A nanobody against a MarR family regulator

The surface that this nanobody covered was made of the end of one helix, the face of another, the edge of a strand and the target's N-terminal tail. It offered small nonpolar side chains and exposed backbone, with charged residues to either side. The target was a MarR family transcriptional regulator from Pseudonocardiaceae, possibly just one domain of it. Every structure here was a model, and every gain, loss or lack of change was estimated by computation, not measured.

The target sequence: MTASTLSHRDVEFLKAVADGRVELTASSEPHVYVDGLSCCDQFGARLLIHAGLVRRVPGNGSRIPAKLTDAGRDAIR

The starting nanobody: EVQLQASGGGLVQAGGSLRLSCAASGRTSSVYGMAWFRQAPGKEREFVTAIHLIVGRTSYTDSVKGRFTISRDNAKNTVYLEMNSLKPEDTAVYYCATPPKLDEDDSYEEKGMDYWGQGTQVTVSS

A model of the two together, with the target as the first chain:
Amino acid sequence: MTASTLSHRDVEFLKAVADGRVELTASSEPHVYVDGLSCCDQFGARLLIHAGLVRRVPGNGSRIPAKLTDAGRDAIR
Amino acid sequence: EVQLQASGGGLVQAGGSLRLSCAASGRTSSVYGMAWFRQAPGKEREFVTAIHLIVGRTSYTDSVKGRFTISRDNAKNTVYLEMNSLKPEDTAVYYCATPPKLDEDDSYEEKGMDYWGQGTQVTVSS
Repeated sequence: MTASTLSHRDVEFLKAVADGRVELTASSEPHVYVDGLSCCDQFGARLLIHAGLVRRVPGNGSRIPAKLTDAGRDAIR
Repeated sequence: EVQLQASGGGLVQAGGSLRLSCAASGRTSSVYGMAWFRQAPGKEREFVTAIHLIVGRTSYTDSVKGRFTISRDNAKNTVYLEMNSLKPEDTAVYYCATPPKLDEDDSYEEKGMDYWGQGTQVTVSS
């Protein structure tokens, strides 16, 4: 990845996170759910998570709500 | 595998300036952030500055704030450290490093770095 730009799909995913529509499993390579369904671009979503744009909200359960980090909010501003 | 190449060090008088470069090659799609560390003789390696390569957020250790500027050229996979108003206490070997991923706090702890460049010596004479 050139670290220069986010695609439209990347931005839409981050907006879904901001809207509270994304859940992650607890794994270091999490499985990603959007609106309760498996995200069709798991690889792209995981890149954004590994870039520090998305984090898990602390809590119980196998699917953990996600939110944006400060960097993630900057990416969609 | 990522390779990091640090360059631009040298000898300079106090008050002078230097510009360091860190060029990344190999699997650069996994390079999300870049940090500079430095190690003076007889001291622990310490964090200097870092930049987030997607959003451009920067952080600086207090002792260099206002004097050092980190920047990026993502097309060249290169990060620059512009060092101004150099002091003898800035004398150190400077290393660039990158973590395998970033967590929510934009943490650039030394022990969390996966790849390290070879150091480049900066010597500031009084």

Numbering runs sequentially along each chain and follows no antibody scheme. In the starting model, the binder's Y32, H52, K101 and L102 gathered around target H50 and A51, at the end of the first of those helices. Binder V55 and R57 lay along the other, and E104 reached target R55 on the strand. Near the tail, binder I54 met target L6, and framework residue N74 met target S4. Each step made one or two swaps in the binder and was compared with the running best.

Step 1. We begin with R57T/K101L. In CDR2, R57 had rested on target A71 and formed a salt bridge with target D74, while K101 in CDR3 lay against target H50. Predicted binding was greatly reduced, and the starting design remained the running best. The variant could not be placed reliably on the target. Threonine is short and uncharged, so losing the salt bridge was a plausible cause, but the lysine's charge went at the same time.

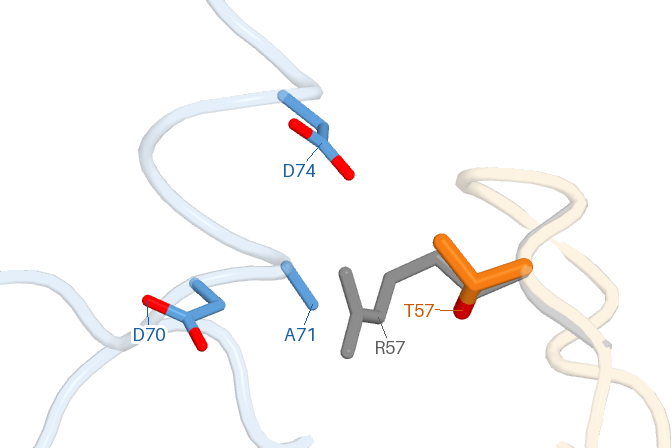
R57T near target D70, A71 and D74, with the variant laid onto the earlier design's pose, the old side chain in gray, the new in orange and target residues in blue. These views use one predicted model apiece and draw its polar contacts as dashes; the discussion ignores those that don't recur across predictions.

Step 2. Next came Y32F/D103R. Y32 in CDR1 had sat against target H50 and A51, and D103 in CDR3 only grazed target G52. The pair was predicted to be beneficial and became the running best. F32 kept the tyrosine's partners, while R103 found no lasting contact. A ring without a hydroxyl may have suited this fairly nonpolar spot, although this step could not separate that from the charge reversal.

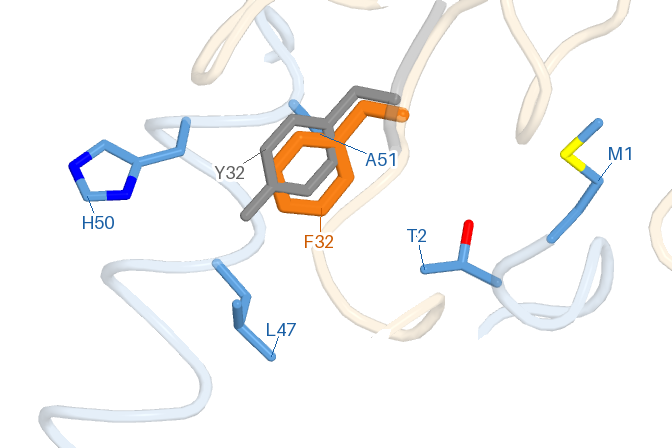
Y32F beside target L47, H50 and A51, with target M1 and T2 also drawn.

Step 3. In T28Y/E104D, the CDR1 threonine had just brushed target M1, and the CDR3 glutamate had leaned on target R55. This variant scored above the running best, and both swaps were carried forward. Y28 lay against target M1, D104 touched target R55 and T69, and binder R57 settled more closely onto target D74. The larger ring may have given the tail more surface to rest on, or the shorter acid may have fitted better by the strand.

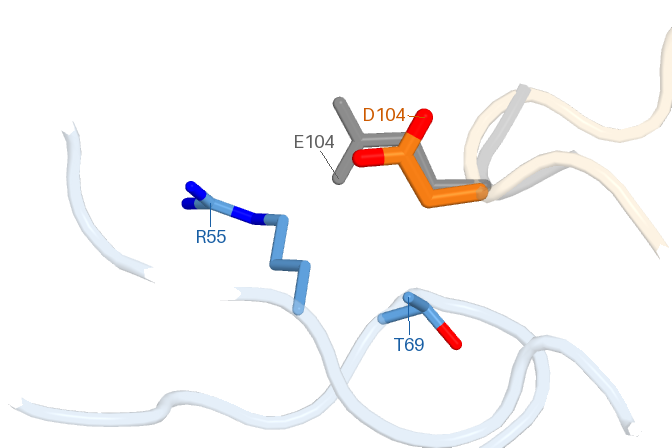
E104D with target R55 and T69.

Step 4. M34V changed a CDR1 residue that had no steady contact with the target. Predicted binding was essentially unchanged, and the methionine stayed. Valine made no contact either, though binder R57 lost some of its packing against target D74. This position usually points into a nanobody's core, which apparently accepted either nonpolar side chain.

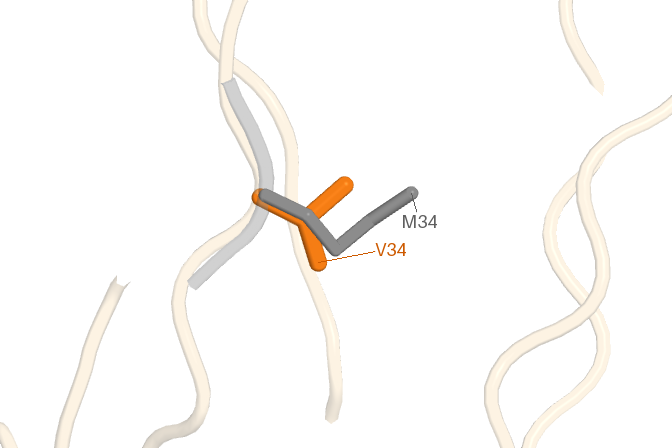
M34V, with no target residue close enough to be drawn.

Step 5. D104N turned the acid lying against target R55 and T69 into an amide. The result was a far poorer predicted binder and was set aside. Yet N104 touched the same residues. Because asparagine has nearly the shape of aspartate, the likely difference was the negative charge, which would complement the target's arginine. Keeping a residue's neighbours is not the same as keeping its chemistry.

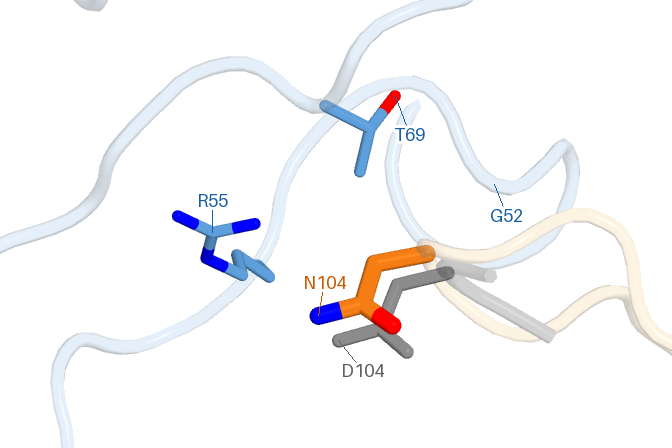
D104N among target G52, R55 and T69.

Step 6. F32Y, on its own, put the hydroxyl back on a ring that by now touched target L47 as well as H50 and A51. Predicted binding was reduced, so phenylalanine was retained. Y32 still met target H50 and A51 but no longer L47. A polar tip was probably less welcome beside that leucine, which suggests that Y32F had contributed in step 2.

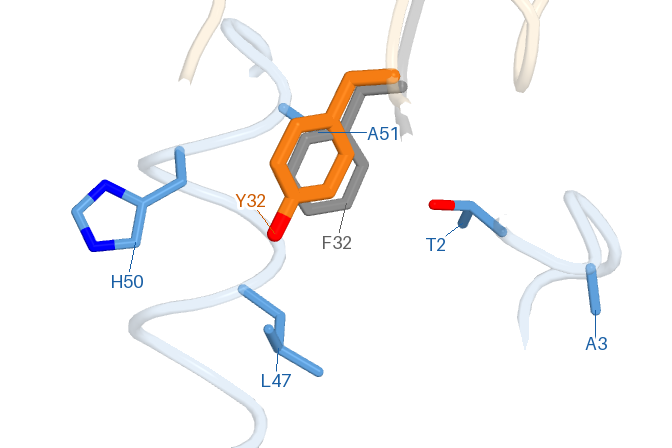
F32Y beside target L47, H50 and A51, with target T2 and A3 also drawn.

Step 7. S29T added a methyl group in CDR1, where the serine had skimmed target T2 and A3. The swap was predicted to be neutral and was not adopted. T29 made only a glancing contact with target M1. Trading one faint touch on the tail for another seemed to matter little.

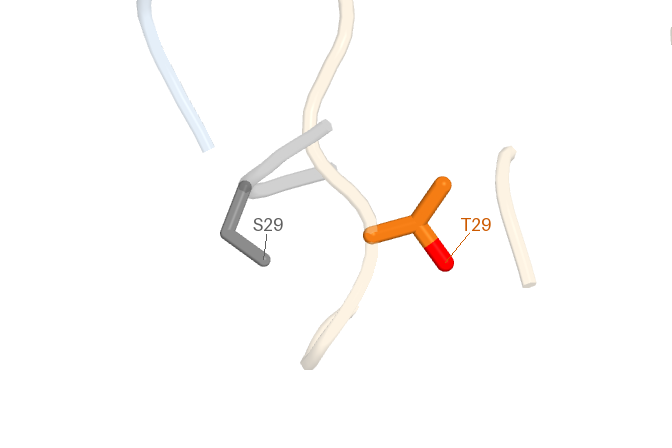
S29T, with the old binder laid onto the new pose and no target residue near enough to be drawn.

Step 8. L102D altered the CDR3 residue whose side chain covered target A51 and whose backbone hydrogen-bonded to the backbone of target H50. This variant was expected to be a much weaker binder, and leucine stayed. No dependable pose emerged. Aspartate has the same backbone groups, but it would put a charge against an alanine and near the carbonyls at a helix end. The hydrogen bond may therefore have depended on a well-fitting nonpolar side chain to hold the loop in place.

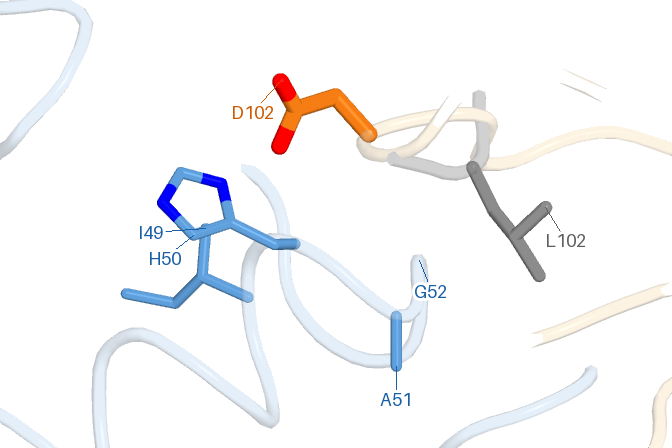
L102D next to target I49, H50, A51 and G52.

Step 9. G112D gave a side chain to a CDR3 glycine that had stayed clear of the target. Predicted binding was improved, and this became the running best. D112 also stayed clear, so direct contacts did not explain the gain. Aspartate is less flexible than glycine and may have steadied the long loop, but that is conjecture.

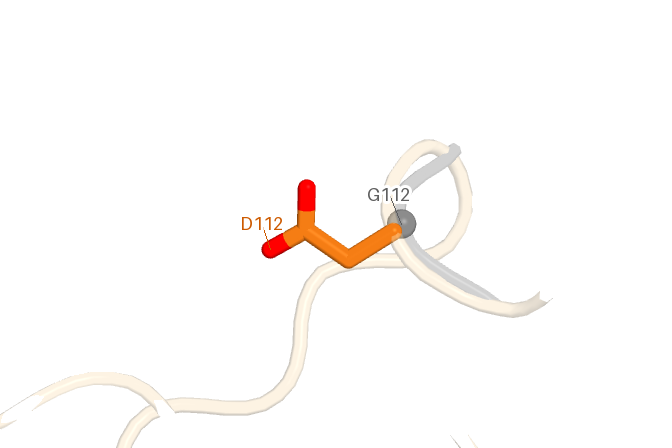
G112D, with no target residue within drawing distance.

Step 10. Y28R/L102F changed two loops. Y28 now rested on target T2, while L102 still covered target A51 and made its backbone hydrogen bond to target H50. The pair scored far below the running best and was dropped. Its position on the target was uncertain. Phenylalanine is nonpolar but may have been too bulky for the leucine's place, or arginine may have been a poor substitute for the ring by the tail.

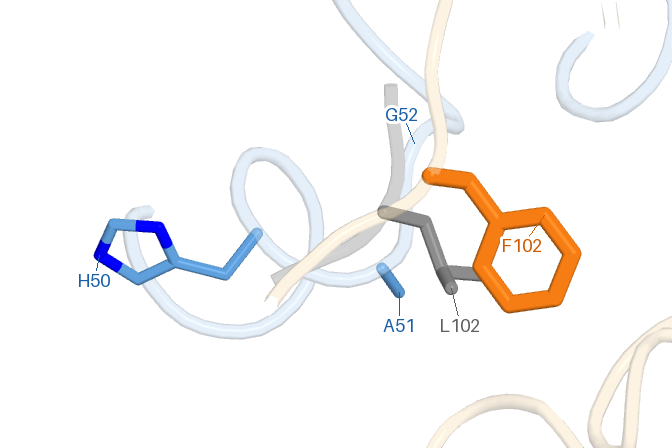
L102F with target H50, A51 and G52.

Step 11. F32H/H52N replaced the ring on target L47, H50 and A51, along with the CDR2 histidine that hydrogen-bonded to the backbone of target A51. Together they were predicted to be strongly deleterious, and neither was kept. The model settled on no trustworthy arrangement. Histidine is more polar than phenylalanine, and asparagine might not reach the backbone as H52 did, so either could have disturbed the grip on the helix end.

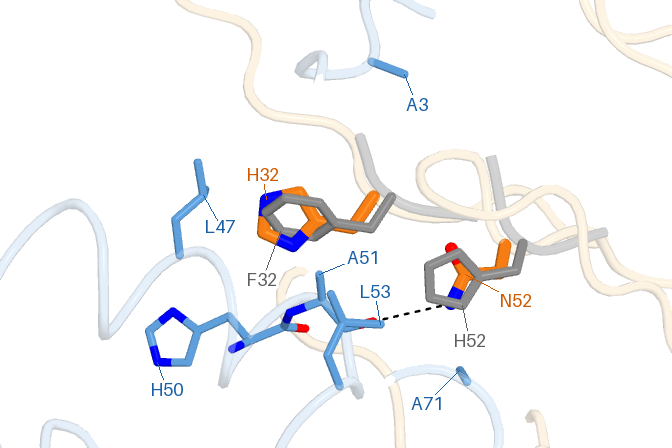
F32H and H52N around target L47, H50, A51, L53 and A71.

Step 12. Consider R57K/K101F. By this stage R57 lay across target D70, A71 and D74, forming salt bridges with the aspartates, and K101 paired with target E29 while touching target H50. Predicted binding fell sharply, leaving the running best as it was. K57 scarcely reached the aspartates, and F101 kept target H50 but could not pair with E29. Lysine probably could not span the acids as arginine's broad guanidinium group did. As in step 1, however, both positions changed, so their shares of the loss were unknown.

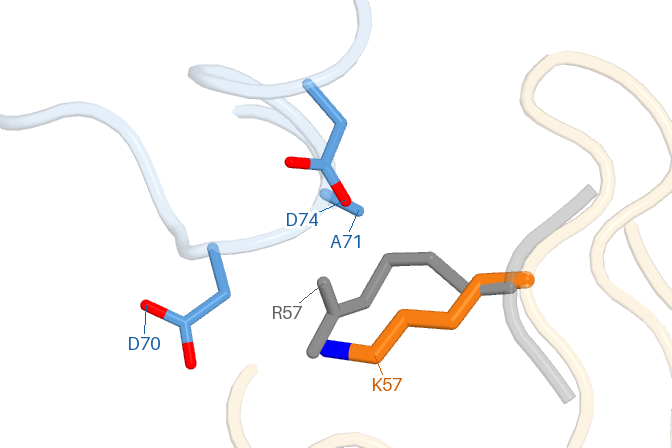
R57K facing target D70, A71 and D74.

Step 13. F32H/R103Y again put histidine in place of the ring on target L47, H50 and A51, and also replaced an arginine that lightly touched target G52. The variant was a much poorer predicted binder and went no further. Its pose was unreliable. Sharing F32H with step 11 made that swap the natural suspect, though it was never tested alone.

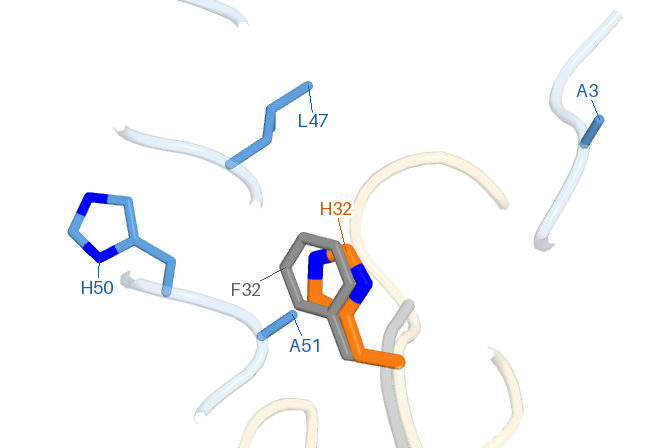
F32H near target A3, L47, H50 and A51.

Step 14. F32W/D104E enlarged the ring on target L47, H50 and A51 and lengthened the acid against target R55. This design scored well below the running best, a large loss, and was discarded. W32 kept the same partners. E104 still touched target R55 and added a salt bridge and a hydrogen bond to target R56, the latter to its backbone, while binder Y28 lost target T2. Larger side chains may have shifted the fit, but the contacts alone did not explain so steep a drop.

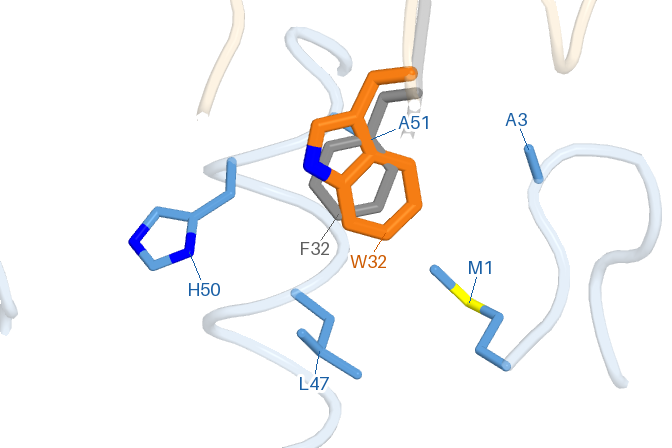
F32W beside target L47, H50 and A51, with target M1 and A3 also drawn.

Step 15. S29Q lengthened the CDR1 serine, which now had no persistent target contact. Predicted binding was about the same, and serine remained. Q29 brushed target T2, while binder Y28 lost its hold on that residue. These contacts with the tail appeared to be loose and easily exchanged.

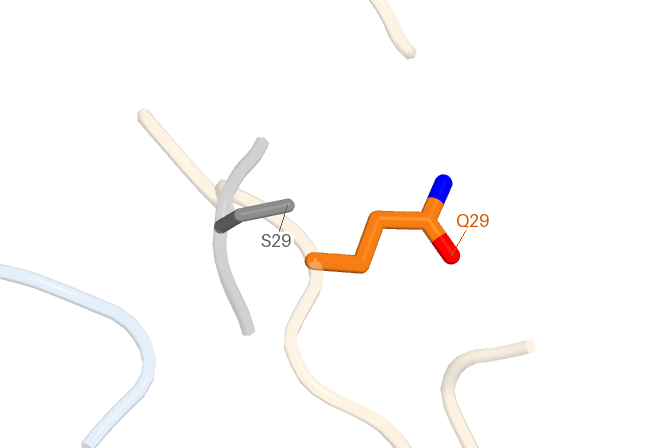
S29Q, with no target residue close enough to show.

Step 16. F32Q/D106N removed the ring on target L47, H50 and A51 and neutralized a CDR3 aspartate that sat near the like charge of target D70. A far weaker binder was expected from this pair, and it was not carried forward. No convincing complex was found. Any relief of repulsion may have been outweighed by putting a flexible, polar side chain on the nonpolar patch, though D106N could have carried its own cost.

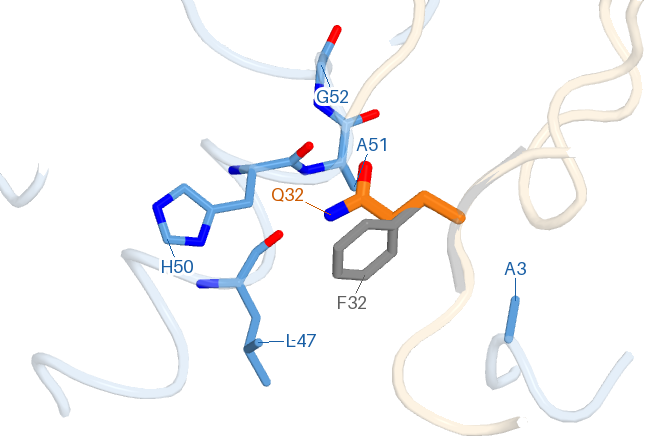
F32Q near target L47, H50, A51 and G52, with the variant laid onto the earlier design's pose.

The best design overall came from step 9 and carried T28Y/Y32F/D103R/E104D/G112D. It was expected to be a much stronger binder than the start, and its interface was modelled with confidence.

The final sequence: EVQLQASGGGLVQAGGSLRLSCAASGRYSSVFGMAWFRQAPGKEREFVTAIHLIVGRTSYTDSVKGRFTISRDNAKNTVYLEMNSLKPEDTAVYYCATPPKLRDDDSYEEKDMDYWGQGTQVTVSS

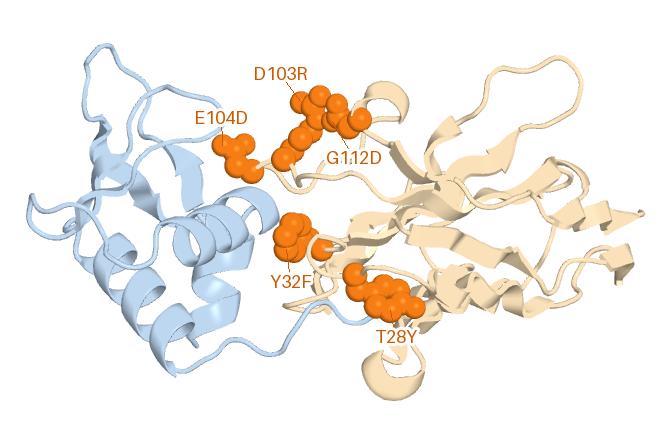
The whole final complex, with the target in pale blue, the binder in pale orange and the side chains that differ from the start as orange spheres.

So what did this target want? The predictions favored a close, largely nonpolar fit around target L47, H50 and A51. That meant phenylalanine at binder position 32, leucine at 102 with its backbone hydrogen bond, and H52 bonding to the target's backbone. Tyrosine at 32 and aspartate at 102 each reduced predicted binding alone. Other polar or larger replacements at these positions fared badly too, though only in pairs.

Around that centre, the predictions favored complementary charges: aspartate at binder position 104 by target R55 and, on the evidence of paired swaps, R57 facing target D70 and D74 and K101 facing target E29. Away from the contact surface, they preferred aspartate to glycine at binder position 112, while positions 29 and 34 tolerated the swaps tried. The main things to avoid were polarity on the nonpolar patch, loss of the flanking charges, and the assumption that added contacts mean better predicted binding.